The target is a glycosyltransferase from Bacteroidales, possibly a single domain of it: MKIIRASTVPGSLDTFCRGLLKELREQEGYEVVAVSSPGPAMHDIEEREGVRTAAVPMERRMAPLKDFVSLWRLIRVFRSEKPRMVHSITPKAGLLCMMAAWMCRVPVRVHTFTGLVFPTASGLTRRLLILTDRLTCACAT

The starting design is an 86-residue minibinder: DPVRPSIFAVDLVIVLEEVGGRKTYRLYARVSKAAKVLPDSQLEEMLDAGQKAIDEAAKKSLEAARIVAQRGADRITHAYYKVLTQ

Structure prediction before any mutation:
């Protein structure tokens, strides 16, 4: 069974999922593919976790044109890999991967929200965060 | 025959909170229909264990607490994988 684990930048998977992808492979028998932006941590993930990686550039900040290109590239990766599950972390990867997985009819779509919302965040920033989270949830459910 | 798409969101939210002028992380579960596949007591135990690990890490730094919180959320989510993929 093939599972895609995704983050916007590879450092997130490298830090937050350290050892967990290897556990999925060895203890549960999943085939795991890590998807994230290019970066040196992708090599570290491959070596430490024993998983394949696929690089898809994703911008942390709002970049609508680049985000559309990233979405299209994710769709192609998901159609090629045909995973049973896509599980994303971090906001941009959540938005793009959940949309791509929904469009590709991936049976299981999971996102872990890193709800790092400061209680004092001001109006426009707060509205953008809420809107992004709503779209991610709609694609995941 | 394709498996029917799962209707689920295991929404494990990690919130930065300020209590008494000090910043900490709190792990919440806002769980969709998928959470019904594990007993509520099992989810509560995993959340409690995760929160204890977060509080211990916060003694060192806020960054350590953030890392432990994210790992705890992923580990709890991994407990649902078998049910979600059946």

At the site, binder helix 3 lies along a largely hydrophobic surface that includes target F16, L20, L24, M85 and V108, and forms salt bridges with target R5 and E23. Binder strands 1 and 2 touch target R109, L116 and F118. All structures and binding effects described here are computed, not measured in a laboratory. Each variant is made from the template, the best design so far, and every swap is in the binder.

According to the prediction, the L84->A variant binds far worse than the template. Binder L84, in helix 3, rests against target V108, whereas the alanine variant cannot be placed reliably on the target. A methyl group is probably too small to fill this hydrophobic spot.

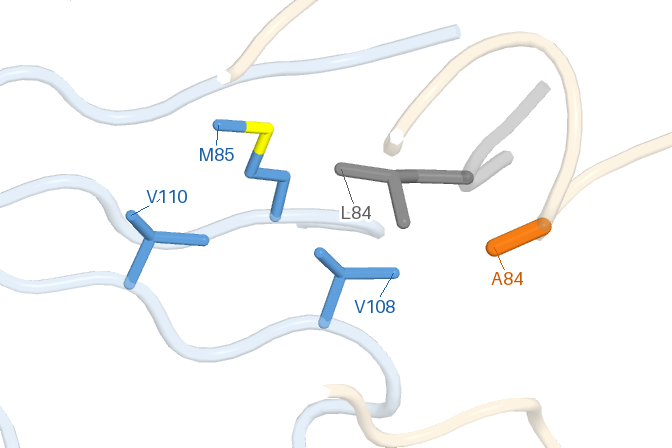
L84->A beside target M85, V108 and V110, with the old side chain in gray, the new one in orange and target residues in blue. Throughout, dashed lines are the polar contacts of just the one model drawn; the text follows the consensus of the predictions, so the two can differ.

Against the template, V10->L likely loses on binding. Binder V10, in strand 1, has no stable target contact, and the variant has no dependable pose, so contacts do not explain the loss. Leucine's weaker preference for strands may contribute.

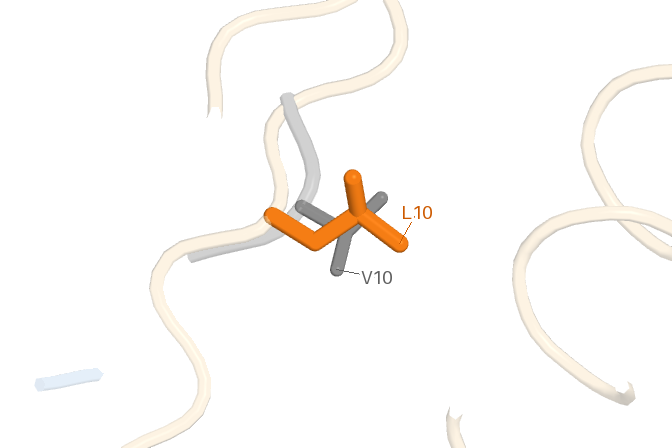
V10->L, with no target residue close enough to draw.

With V3->Y, V13->N and R75->Y, binding is expected to fall sharply. Binder V3, in a loop, and V13, in strand 1, only graze target R84 and F113, respectively, while R75 in helix 3 forms a salt bridge with target E23. No reliable pose emerges afterward. Tyrosine cannot keep that charge pair, but the swaps are not separated.

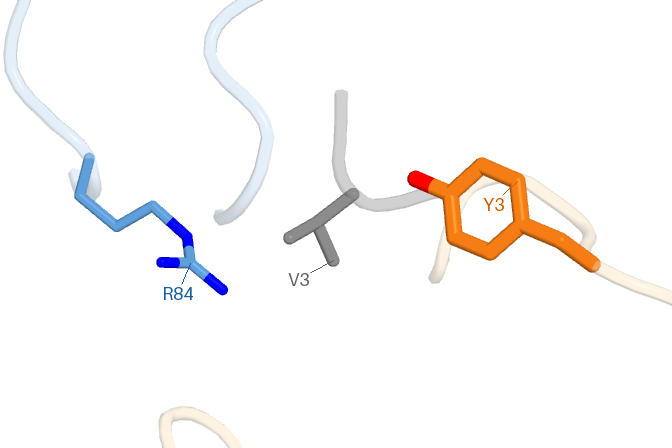
V3->Y near target R84, with the variant laid onto the earlier design's pose.

The variant with F8->V and L12->F is predicted to bind better and becomes the template. In strand 1, binder F8 lies against target R109, and L12 brushes target T112 and F113. After the swaps the pose shifts, and backbone hydrogen bonds join binder V8 to target R109 and H111, binder V10 to target H111 and F113, and binder F12 to target F113 and G115. F12 also rests on target T112. This sheet-like pairing probably explains the gain, though neither swap can be credited alone.

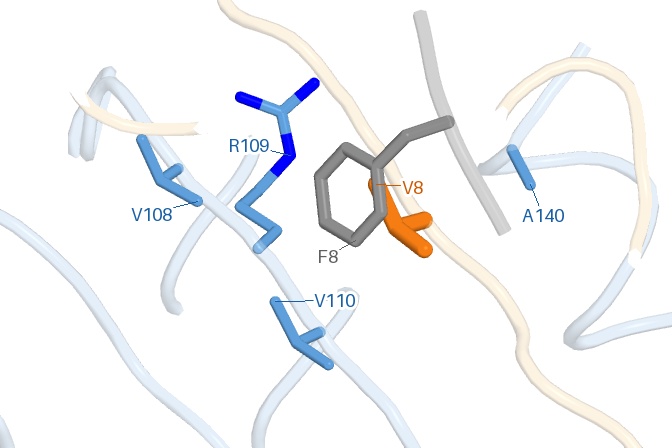
F8->V beside target V108, R109, V110 and A140.

Against the new template, R66->L likely wins on binding, and it is carried forward. This helix 3 position contacts target L116 both before and after. Leucine plausibly suits that nonpolar neighbor better than a flexible, charged arginine does.

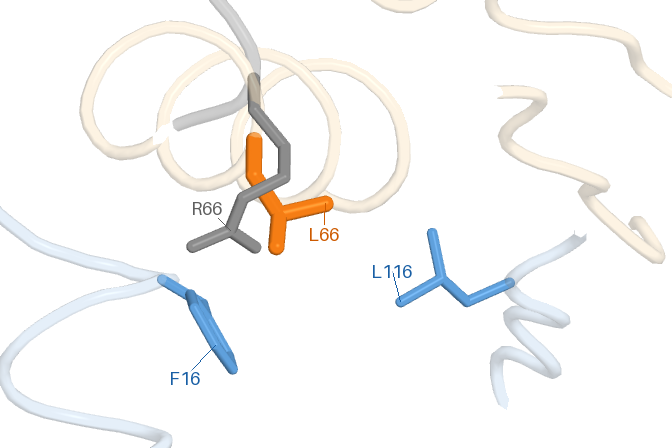
R66->L beside target F16 and L116.

With I67->R, binding is expected to decrease. Binder I67, in helix 3, sits against target T15 and F16. Arginine holds no lasting contact there, and binder R71 loses its hydrogen bond to the target T15 backbone. A compact hydrophobic side chain appears to fit better.

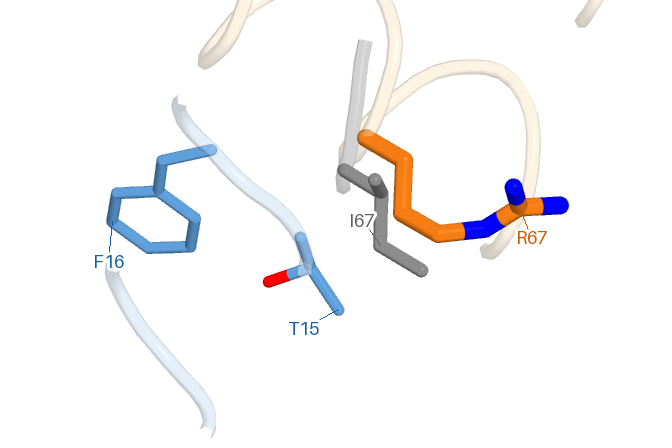
I67->R beside target T15 and F16.

The prediction has Y81->F binding worse than the template. Binder Y81, in helix 3, nestles among target I3, L24, Y30, M85 and H87 and hydrogen-bonds to that histidine. In a shifted pose, phenylalanine trades target L24 and H87 for M1, R84 and V108, and binder F12 loses its backbone bond to target G115. The hydroxyl seems to help hold the ring in position.

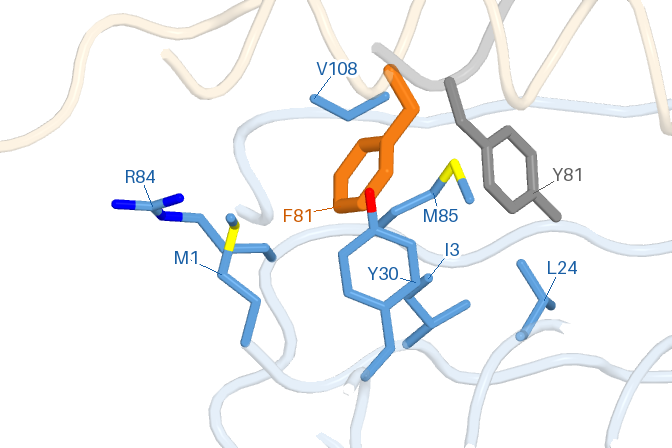
Y81->F among target M1, I3, L24, Y30, R84, M85 and V108.

The combination of I7->V, D11->E and L84->Y likely ties on binding, so the template stays. In strand 1, binder V7 and E11 firm up slight contacts with target R109 and F113, respectively, while Y84 only skims target V108, where leucine sits closely. Small gains and losses may cancel.

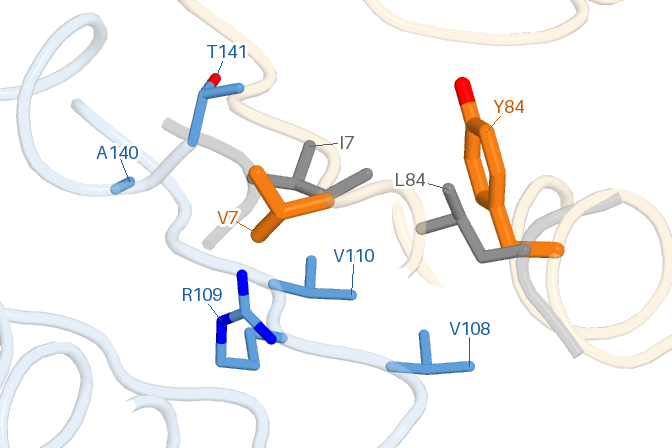
I7->V and L84->Y near target V108, R109, V110, A140 and T141.

With Y28->R, I67->K and Q86->E, binding is expected to weaken. Binder position 28, in strand 2, has no steady contact in either form, and loop position 86 loses a faint one with target R84. Binder K67 keeps target T15 but loses F16, and the backbone hydrogen bond from binder R71 moves from target T15 to R18. This echoes I67->R, although the other swaps may contribute.

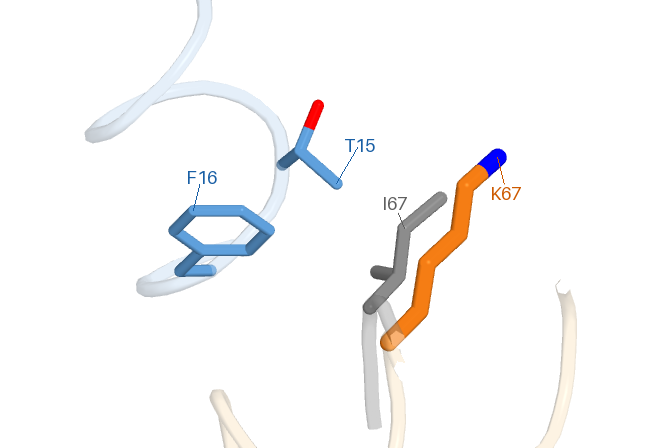
I67->K beside target T15 and F16.

As modelled, H78->N binds worse than the template. Binder H78, in helix 3, hydrogen-bonds to target R5 and lies against target L20 and L24. Asparagine keeps only the L24 contact, and binder L84 leaves target V108. The histidine ring apparently offers a mix of polarity and packing surface that the smaller amide cannot match.

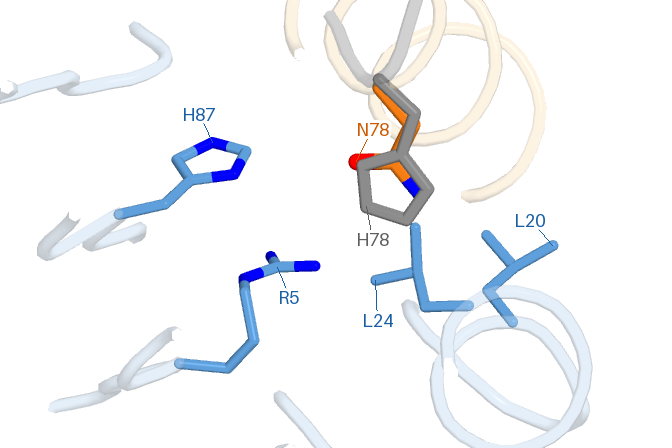
H78->N among target R5, L20, L24 and H87.

Against the template, the variant with I7->T, F12->Y and V31->R likely wins on binding, and all three swaps are kept. Where binder I7 grazes target R109, T7 forms a hydrogen bond. Binder Y12 retains phenylalanine's contact with target T112 and its backbone pairing, while loop position 31 makes no steady contact either way. The new hydrogen bond is a plausible cause, but it is not tested alone.

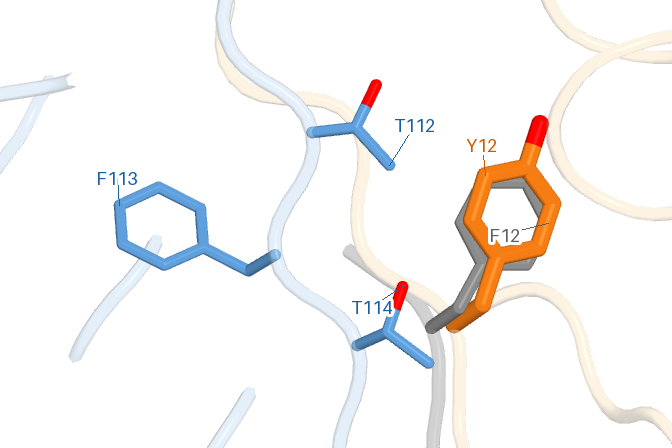
F12->Y beside target T112, F113 and T114.

With T77->A, binding is expected to drop far below that of the new template. Binder T77, in helix 3, sits against target H87, which alanine scarcely reaches. Binder V8 and V10 also lose their backbone bonds to target H111, and binder A9 leaves target F113. Threonine may help seat the helix so that the strand can pair fully.

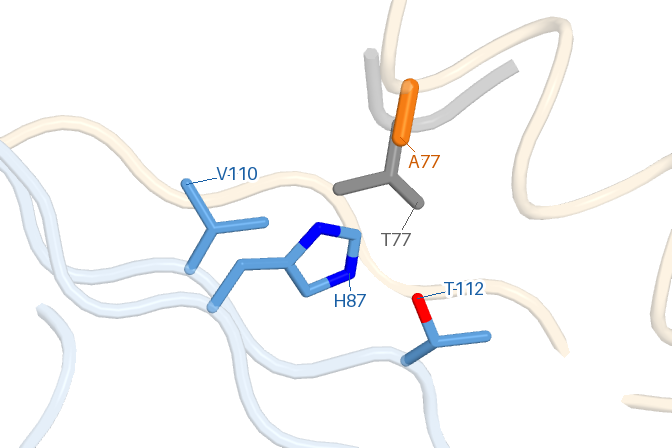
T77->A beside target H87, V110 and T112.

The variant with V10->P and R71->H is predicted to bind far worse. In helix 3, binder H71 hydrogen-bonds to the backbone of target R18 instead of T15 and removes the close approach of two positive charges. However, the pose shifts, and binder P10 loses valine's backbone bonds to target H111 and F113. Proline lacks the amide hydrogen needed for pairing, which probably outweighs any benefit from histidine.

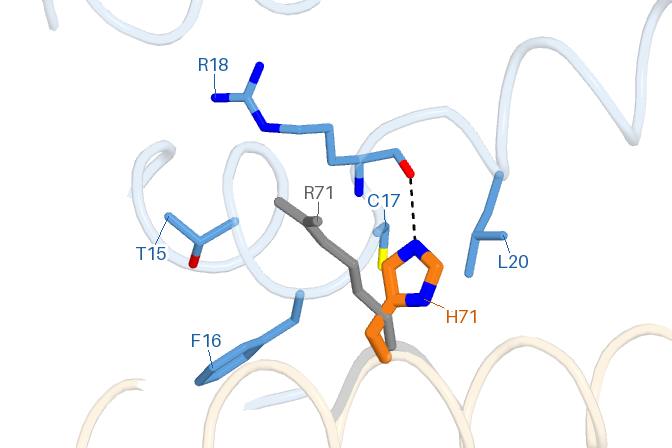
R71->H among target T15, F16, C17, R18 and L20.

Together, S6->R, V8->Y and Y81->F likely lose heavily on binding. In strand 1, binder S6 pairs with the backbone of target P107 and R109, but R6 merely brushes P107. Binder Y8 loses the bond to target H111, and F81 again gives up target L24 and H87 as the pose shifts. The loss exceeds that seen earlier for Y81->F alone, suggesting that the strand swaps add to it.

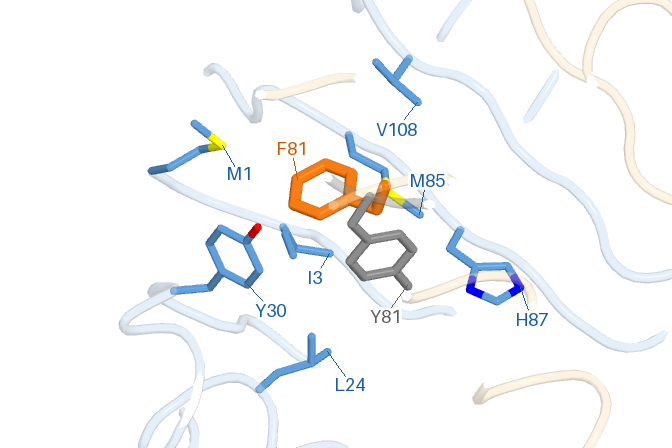
Y81->F among target M1, I3, L24, Y30, M85, H87 and V108.

With T7->E and Y12->L, binding is expected to decrease greatly. Binder position 7 exchanges its hydrogen bond to target R109 for a glancing contact with target C137. Binder position 12 leaves target T112, F113 and G115 and bonds to the backbone of target T132. The strand appears displaced, and glutamate forms no salt bridge with the arginine despite its opposite charge.

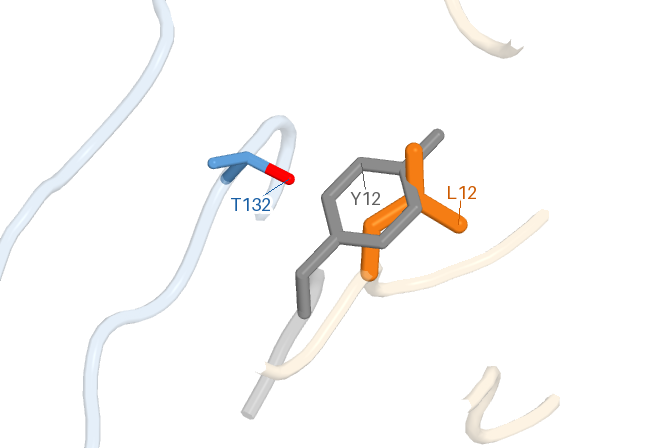
Y12->L near target T132, with the old binder laid onto the new pose.

According to the prediction, the variant with Y12->D, I14->A and L16->H binds far worse. In the template, these strand 1 residues cover target T112, T114, L116 and F118 and pair with the backbone of target F113, G115 and V117. Afterward, only a slight touch between binder D12 and target F113 remains of those contacts. Large, mostly nonpolar side chains probably support the pairing here.

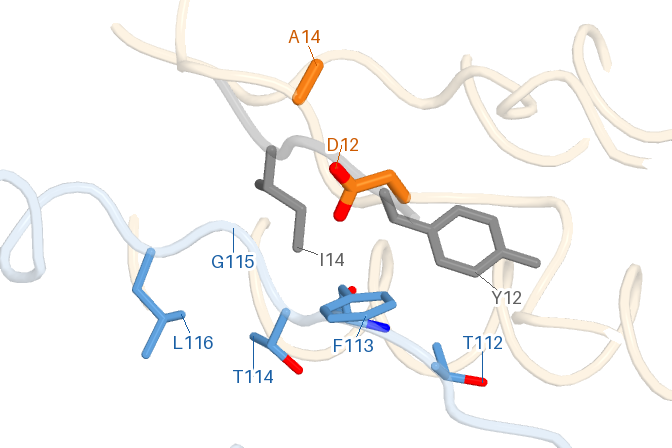
Y12->D and I14->A along target T112 through L116.

Against the template, L16->A, R30->V and Y81->H likely lose by a wide margin, and the variant finds no trustworthy pose. In the template, binder L16 rests on target F118, Y81 fills its pocket beside target H87, and loop residue R30 has no stable contact. Reduced hydrophobic bulk at binder positions 16 and 81 is a reasonable, unproven explanation.

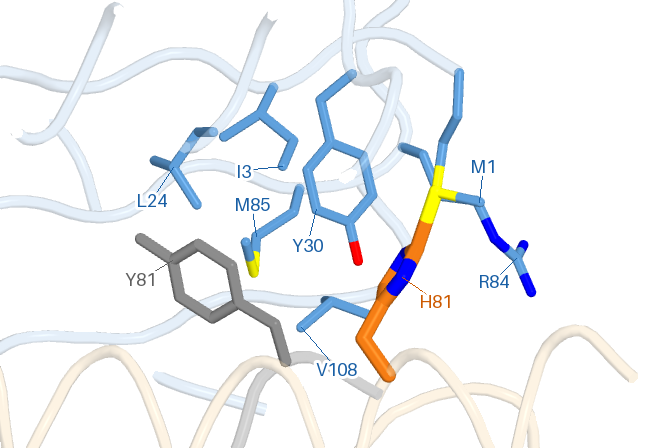
Y81->H among target M1, I3, L24, Y30, R84, M85 and V108.

With D11->V and Q70->M, binding is expected to fall steeply. In helix 3, binder M70 keeps glutamine's contact with target F16 and adds target I89, T112 and T114. Binder position 11, however, moves from target F113 to T136, and the strand slips, with binder V8 now pairing with target P107 and binder V10 with target R109. The extra packing apparently cannot offset the changed register.

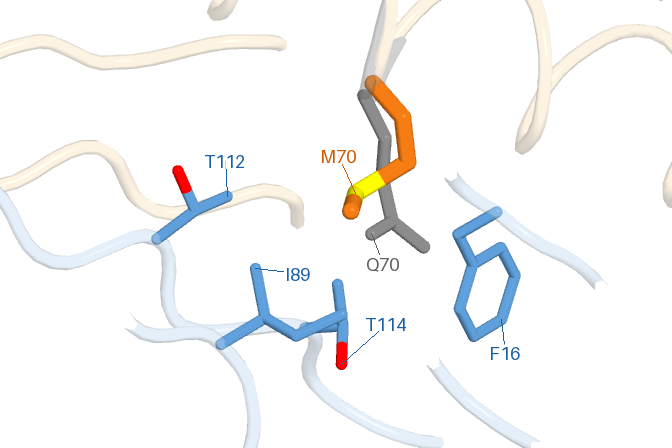
Q70->M among target F16, I89, T112 and T114, with the old binder laid onto the new pose.

The best design carries I7->T, F8->V, L12->Y, V31->R and R66->L. It is predicted to bind far better than the start, with a confidently modelled interface.

Its sequence is: DPVRPSTVAVDYVIVLEEVGGRKTYRLYARRSKAAKVLPDSQLEEMLDAGQKAIDEAAKKSLEAALIVAQRGADRITHAYYKVLTQ

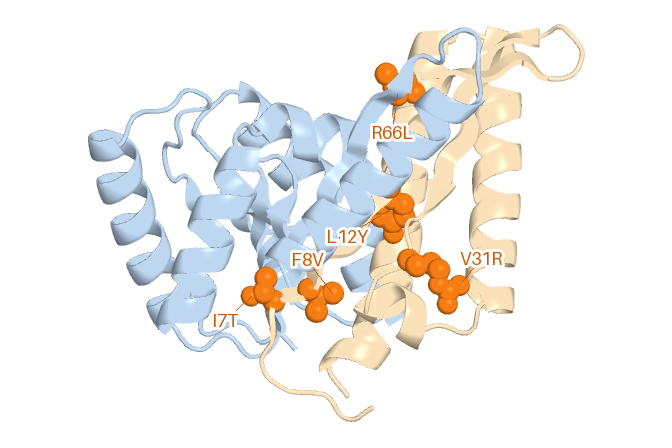
The final complex, with the target in pale blue, the binder in pale orange and side chains that differ from the start as orange spheres.

Against this target, the predictions favor a binder whose strand 1 pairs, through positions 6, 8, 10, 12, 14 and 16, with the target backbone from P107 to V117. The preferred strand has a small hydrogen-bonding side chain at 7, valines at 8 and 10, an aromatic ring at 12 and sizeable hydrophobic groups at 14 and 16, though most of these preferences rest on combined swaps.

In binder helix 3, they favor aliphatic side chains at 66, 67 and 84, threonine at 77, and rings that both pack and hydrogen-bond: histidine at 78 for target R5 and tyrosine at 81 for target H87. Binder D74, R75 and K82 complement the charges of target R5, E23 and E28, although none is tested alone. The predictions argue against positive charge at binder position 67, smaller side chains at 77, 78 or 84, loss of the hydroxyl at 81, proline in the pairing strand, and swaps that gain local contacts while pulling that strand out of register.